Fitting an antibody Fv to a DUF370 protein

A surface crowded with lysines and carboxylates is comfortable in water, so a binder must repay every charge it buries with a well-placed partner. That was the problem on this DUF370 domain-containing protein from Bacillales, where charged helices lay beside nonpolar side chains on strands and loops.

Target: MYVHLGEDTLVRAIEIIAILDKETVKSSQYMQELLEKKDKDIIPLTKGTFKSIVITENAVYYSPLASGTLKKRSTKPVLQEL

Starting Fv: VH: QVQLLESGAELARPGASVKLSCKASGYNFTVGWIQWVRQRPGQGLEWIGAINPSRGSTRYSQKFKGKATLTADTSSSTASMQLSSLASEDSAVYYCARFGIGDDYWGQGTSVTVSS VL: DIQMTQSPSSLSASLGGKVTITCKANQDIRGRVAWYQHKPGKGPRLLIYYAKLLQSGISSRFSGSGSGRDYSFSISNLEPEDAATYYCLQTYSSSYTFGGGTKLEIK

A model of the two together, with the target as the first chain:
């Protein structure tokens, strides 16, 4: 099952560690410390402002889509054969 | 509104120390880091170091280890930088800043002049 | 500390034109670069972070790109207010490093 993060970017739902809201991260010391990890690629999915942050094992995606939208996509089956 | 208000200009003699302060308001001071940056006359920006007020942890540019000492007081929402053993090369404008995720806030700058 | 080599050190360009400034790190910094504008008598102003993301309130005339060690910053449709010194900043290591700066004059 894949989740569309914005642009042409798909990530397997099983690879998603966290989906974070931009404003929640700005107010949380713990979340900011999580994002300081240097072992992940930073993948901006927009040239403009972002609304959500998606953390996977190897990358941190900055998505223009709201965290609620991405959370719904990650909990619903996506039928790729359709 | 997020503000970083820096202390006033300093005039010092070589070998002395000064302590610069940066008072934060309009956000939770315990979240994130306070950065310190300087610019000497006619020179570029130099990153000095940063402090995490909630943990007390510090980071320093190699050049400024032993020169700068960063502290923070969460009860007054104030970060401070002590510059020791001042030399003429330390004459500069010193900025404090908060580097957020997708937003930055900078103090107005504090001028330090070291003259014999 | 990571070294950032910024070029050119200065340039002059015409209104409505486009300029590109580069920064090269001496190691892979995995997209952790920001671009700042600095004018005399004012504090620095963040334009671009994480190589490509536009800071809130900043014109889309500013853009960034790059990966690994090599990063670029561009200003399109130059306006008189764009005259300033521009800096890259690596934020990969625990100690940050500014590039040497690029002074932009508008003719």
């Amino acid at each position: 099952m894949y989740v569309h993060l914005g642009e042409d970017t798909l990530v397997r739902a099983i690879e998603i560690i966290a989906i974070l809201d931009k404003e929640t991260v700005k107010s949380s010391q713990y979340m900011q410390e999580l994002l300081e990890k240097k072992d992940k690629d930073i993948i901006p999915l927009t040239k403009g402002t972002f609304k959500s942050i998606v953390i996977t094992e190897n990358a941190v995606y900055y998505s223009p889509l709201a965290s609620g939208t991405l959370k719904k996509r990650s909990t619903k089956p996506v039928l790729q054969e359709l | 509104q997020v503000q970083l208000l820096e202390s006033g200009a300093e005039l010092a003699r070589p070998g002395a120390s000064v302590k610069l302060s940066c008072k934060a308001s309009g956000y939770n001071f315990t979240v994130g880091w306070i950065q310190w940056v300087r610019q000497r006359p006619g020179q570029g920006l130099e990153w000095i170091g940063a402090i995490n007020p909630s943990r007390g942890s510090t980071r320093y540019s190699q050049k400024f280890k032993g020169k700068a000492t960063l502290t923070a007081d969460t009860s007054s929402s104030t970060a401070s930088m002590q510059l020791s053993s001042l030399a003429s090369e330390d004459s500069a404008v010193y900025y404090c800043a908060r580097f957020g995720i997708g937003d930055d806030y900078w103090g107005q700058g504090t001028s330090v002049t070291v003259s014999s | 500390d990571i070294q950032m080599t910024q070029s050119p050190s200065s340039l002059s360009a015409s209104l409505g034109g486009k300029v590109t400034i580069t920064c090269k790190a001496n190691q892979d910094i995995r997209g952790r670069v920001a671009w700042y504008q600095h004018k005399p008598g004012k504090g620095p102003r963040l334009l671009i972070y994480y190589a490509k993301l536009l800071q809130s309130g900043i014109s889309s005339r500013f853009s960034g790109s790059g990966s690994g060690r090599d990063y670029s910053f561009s200003i399109s449709n130059l306006e008189p207010e764009d005259a300033a010194t521009y800096y890259c900043l690596q934020t990969y290591s625990s100690s940050y490093t500014f590039g040497g700066g690029t002074k932009l004059e508008i003719k």

All structures were computed, and every outcome reflects a model's assessment of the predicted interface rather than a measurement. Binder residues are marked HC (heavy chain) or LC (light chain), and unmarked residues belong to the target. Numbering is sequential along each chain. Each mutant was made from the working design, the best so far, and compared with it.

The first mutant combined HC D103P in CDR-H3 with LC S56N in CDR-L2. The aspartate had formed a salt bridge with K26, while the serine only grazed T49. Predicted recognition of the target was far poorer than in the starting design. No reliable pose emerged. Proline cannot pair with lysine and restricts the backbone, either of which might have mattered, though the two changes were not separated.

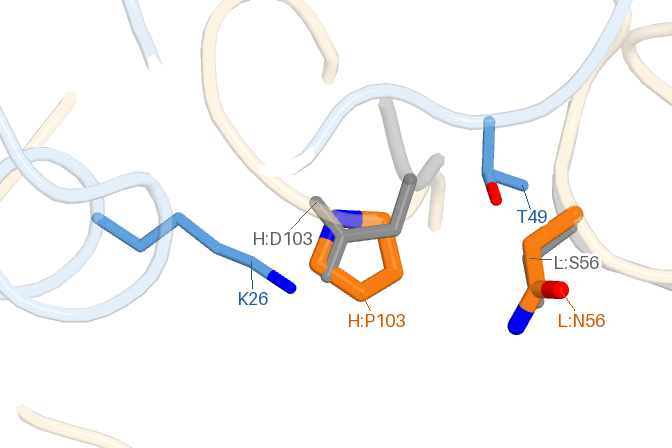
HC D103P and LC S56N near K26 and T49, overlaid on the earlier pose, with old side chains gray, new ones orange and target residues blue. Each close-up shows one of several predicted models, with close polar atoms joined by dashes; a bond that most other predictions lack is treated as absent in the text.

Next came HC V31L, HC F99W and LC K52R. The CDR-H1 valine had rested on S27, the CDR-H3 phenylalanine had no lasting contact, and the CDR-L2 lysine lay against P44 and K47. Together the changes helped predicted binding, and all three entered the working design. Leucine reached Q29 as well as S27, while tryptophan made no steady contact. Arginine kept the lysine's packing and added a salt bridge to E7 and a hydrogen bond to the P44 backbone. Longer reach and arginine's several hydrogen-bond donors were plausible contributors.

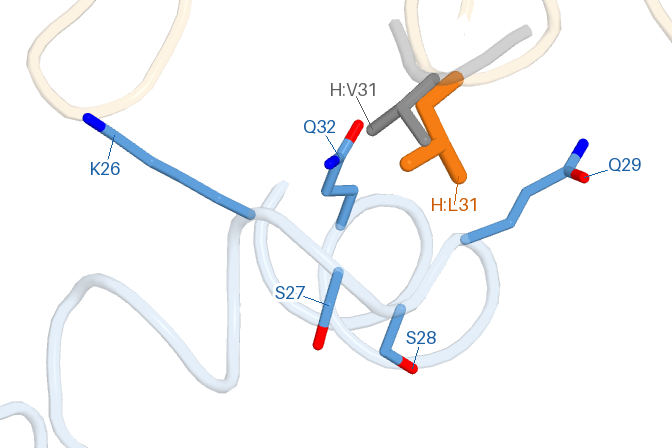
HC V31L beside K26, S27, S28, Q29 and Q32.

LC R30N was paired with LC Q55H. The CDR-L1 arginine had formed a salt bridge with D41 and hydrogen bonds to the K38 and D39 backbone, whereas the CDR-L2 glutamine brushed T49. Of the two designs, the working one was the better predicted binder by far. Asparagine offered D41 a neutral hydrogen bond, histidine found no steady partner, and LC R52 lost its bond to P44. The cost could have arisen in either loop.

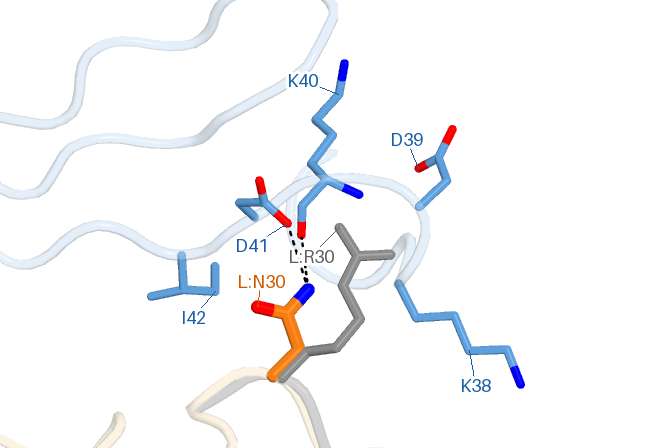
LC R30N with the target stretch from K38 to I42.

HC G100N and HC D104E altered two CDR-H3 residues that had no steady contact with the target. Afterwards the model showed a gain in affinity, and both were carried forward. Asparagine packed on K26 and hydrogen-bonded to its backbone and to Q32, while HC W33 settled against E36. The glutamate remained unengaged, so the new amide seemed the likelier contributor, although it was not tested alone.

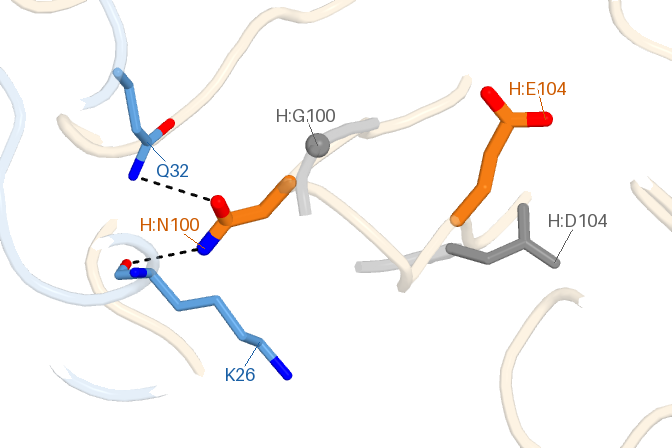
HC G100N and HC D104E, shown with K26 and Q32.

The following mutant carried HC L31I, HC G32S and LC Y92F. The leucine had covered S27, S28 and Q29, the glycine skimmed Q29 and Q32, and the CDR-L3 tyrosine just reached K38. The set was predicted to reduce affinity and was dropped. LC F92 made a backbone hydrogen bond to K38, but isoleucine only grazed the target, serine made no lasting contact, and HC W33 lost E36. Extra bulk close to the CDR-H1 backbone may have spoiled the loop's fit.

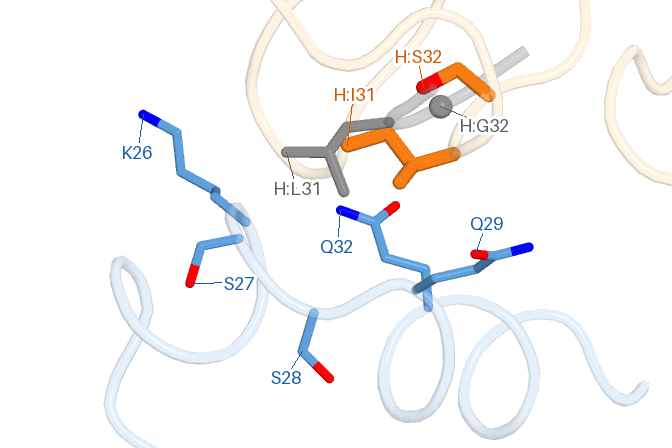
HC L31I and HC G32S facing K26, S27, S28, Q29 and Q32.

HC N100H and LC Y92E replaced the asparagine bonded to K26 and Q32 and the tyrosine at the edge of K38. Predicted recognition was about equal to that of the working design, which was retained. Histidine preserved the bond to the K26 backbone and packed on Q32, while glutamate had no steady partner. HC I101 traded F50 and Y62 for V25. Another polar side chain could apparently serve at HC position 100.

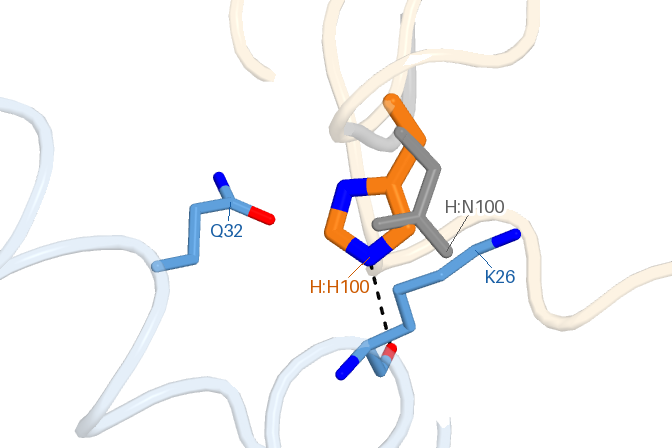
HC N100H next to K26 and Q32.

HC T30I was then combined with LC R30N. The CDR-H1 threonine had only brushed Q29, and the arginine lay on K40 and paired with D41. This combination helped binding in the model and became the working design. Isoleucine packed on Q29, and asparagine bonded to the K40 backbone. Nearby, LC R32 gained a salt bridge with D39 and bonds to the D39 and I42 backbone, perhaps offsetting the lost charge pair. Since LC R30N had also appeared in a much poorer mutant, its effect seemed to depend on its companions or the background.

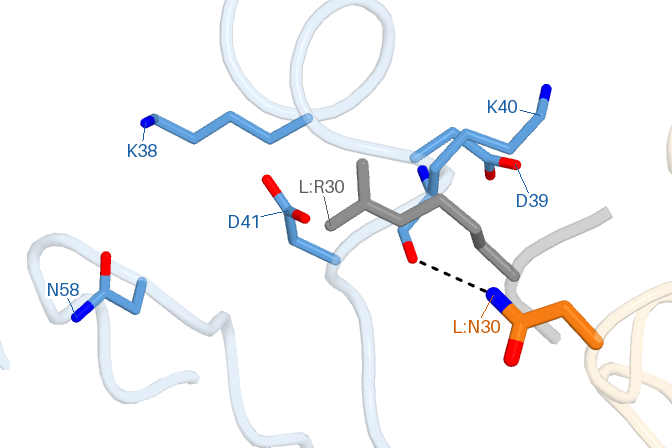
LC R30N among K38, D39, K40, D41 and N58.

HC L31H and LC Y92N exchanged the leucine on S27 and Q29 and the tyrosine now resting on K40. Between this mutant and the working design, the prediction strongly favored the working design. Histidine bonded to the S27 backbone but no longer covered Q29, which HC I30 also lost, and asparagine scarcely reached K38. The new polar bond probably could not compensate for the lost packing.

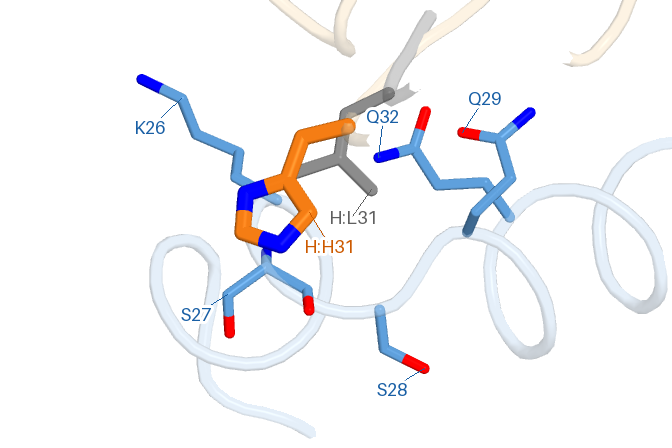
HC L31H alongside K26, S27, S28, Q29 and Q32.

HC R55K and LC L53K introduced two lysines. The CDR-H2 arginine had bridged E33 and E36, and the CDR-L2 leucine sat against P44, T46, F50 and Y62. The computed result was a large loss in affinity. The model could not place this mutant with confidence. A charge on that mostly nonpolar patch would be costly to bury, and lysine might span two carboxylates less well than arginine.

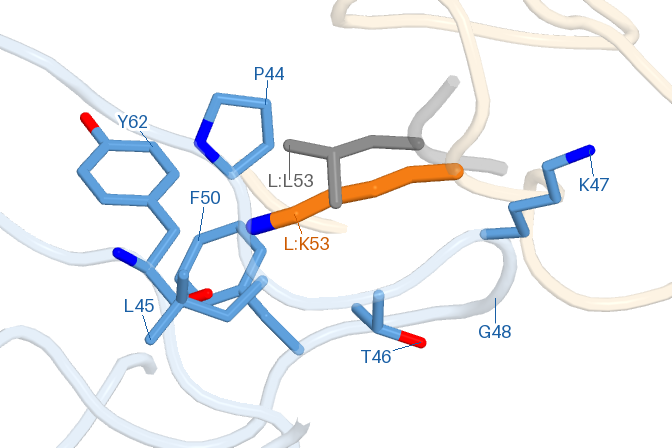
LC L53K overlaid on the earlier pose, with P44, T46, F50 and Y62 among the residues drawn.

Another mutant joined HC N52D, HC I101F and LC N30D. The CDR-H2 asparagine had grazed E36, the CDR-H3 isoleucine packed on F50, and the light-chain asparagine held the K40 backbone. These changes were predicted to reduce affinity sharply. Phenylalanine spread across a wider patch including V25, L35, F50, I53 and Y62. However, HC D52, though bonded to Q29, sat close to the like-charged E33, and LC D30 had no steady contact. Carboxylates near acidic residues may have outweighed any benefit from the ring.

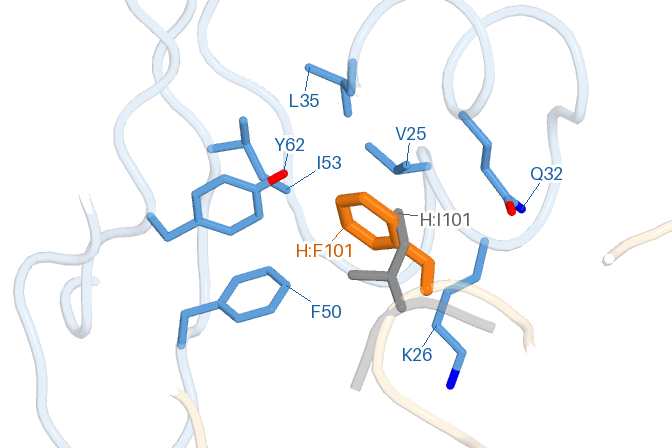
HC I101F with V25, K26, Q32, L35, F50, I53 and Y62.

HC D103E and LC L53Y enlarged the aspartate paired with K26 and the leucine on P44, T46, F50 and Y62. Modelled recognition was far poorer than in the working design. No dependable pose was available to explain it. Glutamate conserved the charge, so crowding by tyrosine was a reasonable suspicion, though the longer acid could also have contributed.

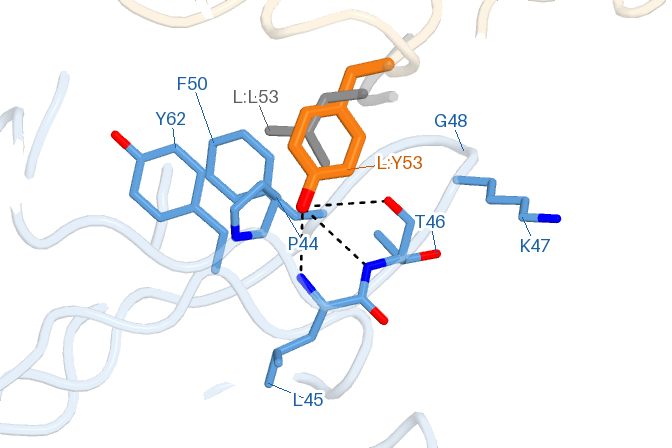
LC L53Y with P44, T46, F50, Y62 and neighboring residues.

HC N100M and LC Y92F removed polar groups from the asparagine bonded to K26 and Q32 and the tyrosine lying on K40. The pair hurt predicted binding badly. Methionine packed on K26 and Q32 without hydrogen bonds, LC F92 bonded through its backbone to K38, and HC R55 lost its bridge to E36. Set beside the tolerated histidine, this suggested that HC position 100 needed a hydrogen-bonding side chain, although LC Y92F had been in a poorer mutant too.

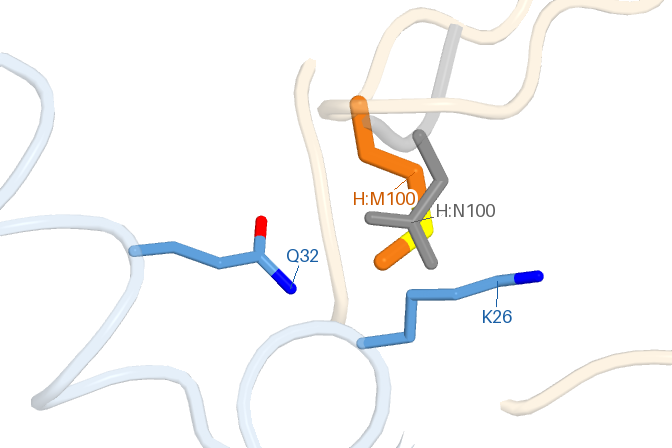
HC N100M beside K26 and Q32.

HC I30V, LC Y50S and LC L53F were tried together. The isoleucine had covered Q29, the CDR-L2 tyrosine bonded to D39 and packed on I42 and Y62, and the leucine occupied the adjoining P44 and F50 patch. Of the two designs, the working one was expected to bind much better. The mutant's pose was too uncertain to read. Serine presumably left a gap that a bulkier neighbor could not fill.

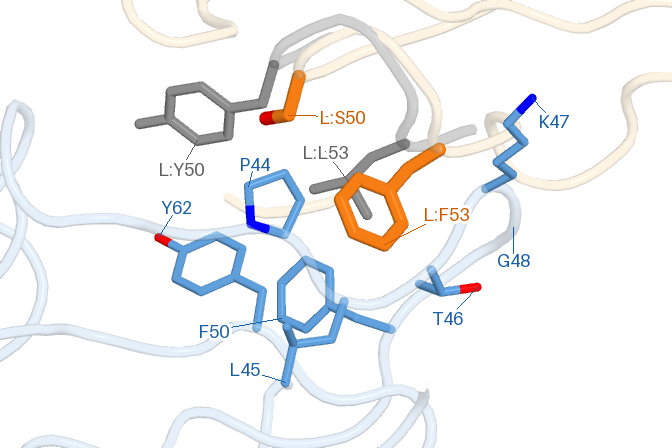
LC L53F and LC Y50S overlaid on the earlier pose, with P44, T46, F50 and Y62 among the residues drawn.

LC Y49E and LC L54Y changed a framework tyrosine packed on F50 and a CDR-L2 leucine that lay on G48 and shared a backbone hydrogen bond with it. A large loss in predicted affinity followed. Glutamate made no lasting contact, and the new tyrosine rested on K47 without the G48 bond. Losing both the aromatic packing and the backbone pairing likely loosened the hold on this loop.

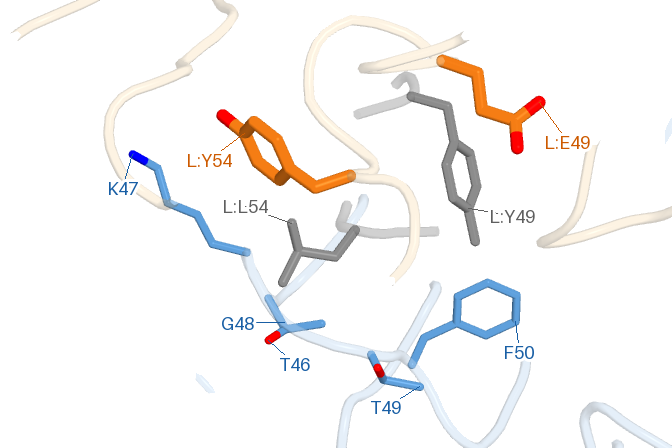
LC L54Y and LC Y49E along the target loop from T46 to F50.

HC L31V and HC N100G restored two starting residues, replacing the leucine on S27 and Q29 and the asparagine bonded to K26 and Q32. The reversions were predicted to reduce affinity greatly. Valine still packed on S27, S28 and Q29, whereas glycine only skimmed Q32. That contrast pointed to the missing amide, without isolating it.

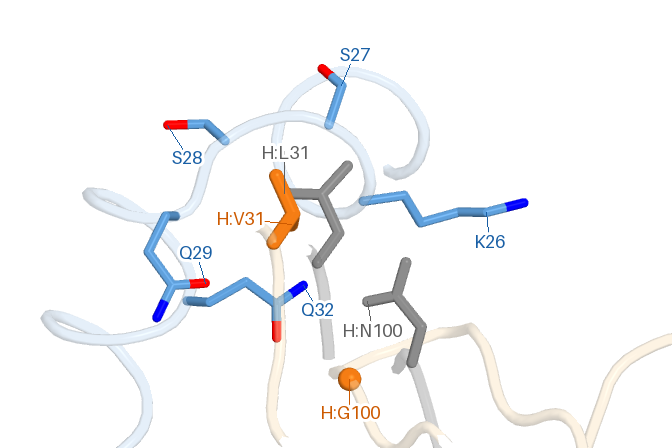
HC L31V and HC N100G near K26, S27, S28, Q29 and Q32.

HC G32N, LC Y50W and LC L53H replaced the glycine whose backbone bonded to Q32, the tyrosine on D39, I42 and Y62, and the leucine on P44, T46, F50 and Y62. Computed recognition fell far below that of the working design. Asparagine bonded to Q32 and histidine to the T46 backbone, but tryptophan lacked the D39 bond, the pose shifted, and HC W33 lost E36. The larger side chains may have fitted only by displacing the Fv.

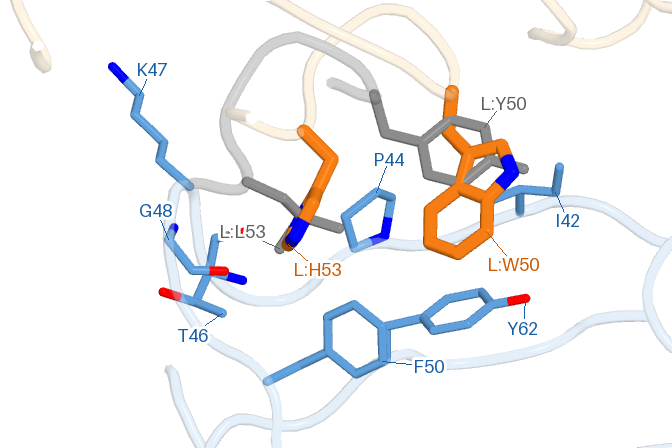
LC L53H and LC Y50W with I42, P44, T46, K47, G48, F50 and Y62.

HC G32Q, HC D103E and LC R52Y altered the glycine bonded to Q32, the aspartate paired with K26, and the arginine holding E7, P44 and K47. These changes hurt modelled binding severely. Glutamate retained the K26 salt bridge, but tyrosine kept only packing on P44, and glutamine merely brushed the target. The pose moved and HC I30 and HC L31 lost their packing, consistent with crowding in CDR-H1 and a weakened anchor in CDR-L2.

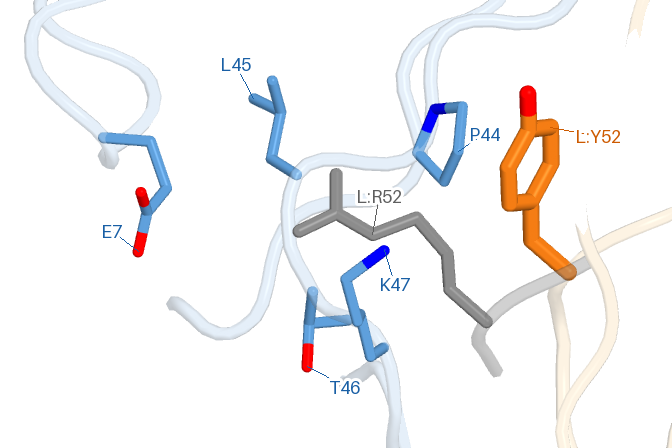
LC R52Y with E7, P44, L45, T46 and K47.

The best design overall carried HC T30I, V31L, F99W, G100N and D104E with LC R30N and K52R. Its modelled interface was confident, and it was predicted to bind far better than the start.

Final Fv: VH: QVQLLESGAELARPGASVKLSCKASGYNFILGWIQWVRQRPGQGLEWIGAINPSRGSTRYSQKFKGKATLTADTSSSTASMQLSSLASEDSAVYYCARWNIGDEYWGQGTSVTVSS VL: DIQMTQSPSSLSASLGGKVTITCKANQDINGRVAWYQHKPGKGPRLLIYYARLLQSGISSRFSGSGSGRDYSFSISNLEPEDAATYYCLQTYSSSYTFGGGTKLEIK

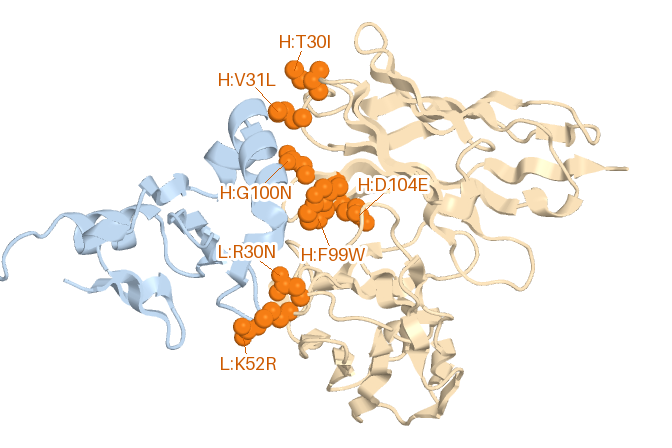
The final complex, with the target pale blue, the binder pale orange and side chains that differ from the start as orange spheres.

Changes always came in groups, so the preferences at individual positions remained inferences. On the heavy chain, the predictions favored aliphatic packing from HC I30 and HC L31 around S27 and Q29, glycine at HC position 32, and asparagine or histidine at HC position 100 to bond with the K26 backbone. HC D103 paired with K26, HC R55 with E33 and E36, and HC W33 lay against E36.

The other half of the interface rested on HC I101, LC Y49 and LC L53 against F50, and LC Y50 against D39, I42 and Y62. The predictions favored arginines at LC positions 32 and 52 for D39 and E7, supported by backbone bonds from LC N30 to K40 and LC L54 to G48. They disfavored mutants with a side chain at HC position 32, a charged or ring-bearing residue at LC position 53, or new carboxylates near E33 and D41, and those that gave up tyrosine at LC position 49 or 50.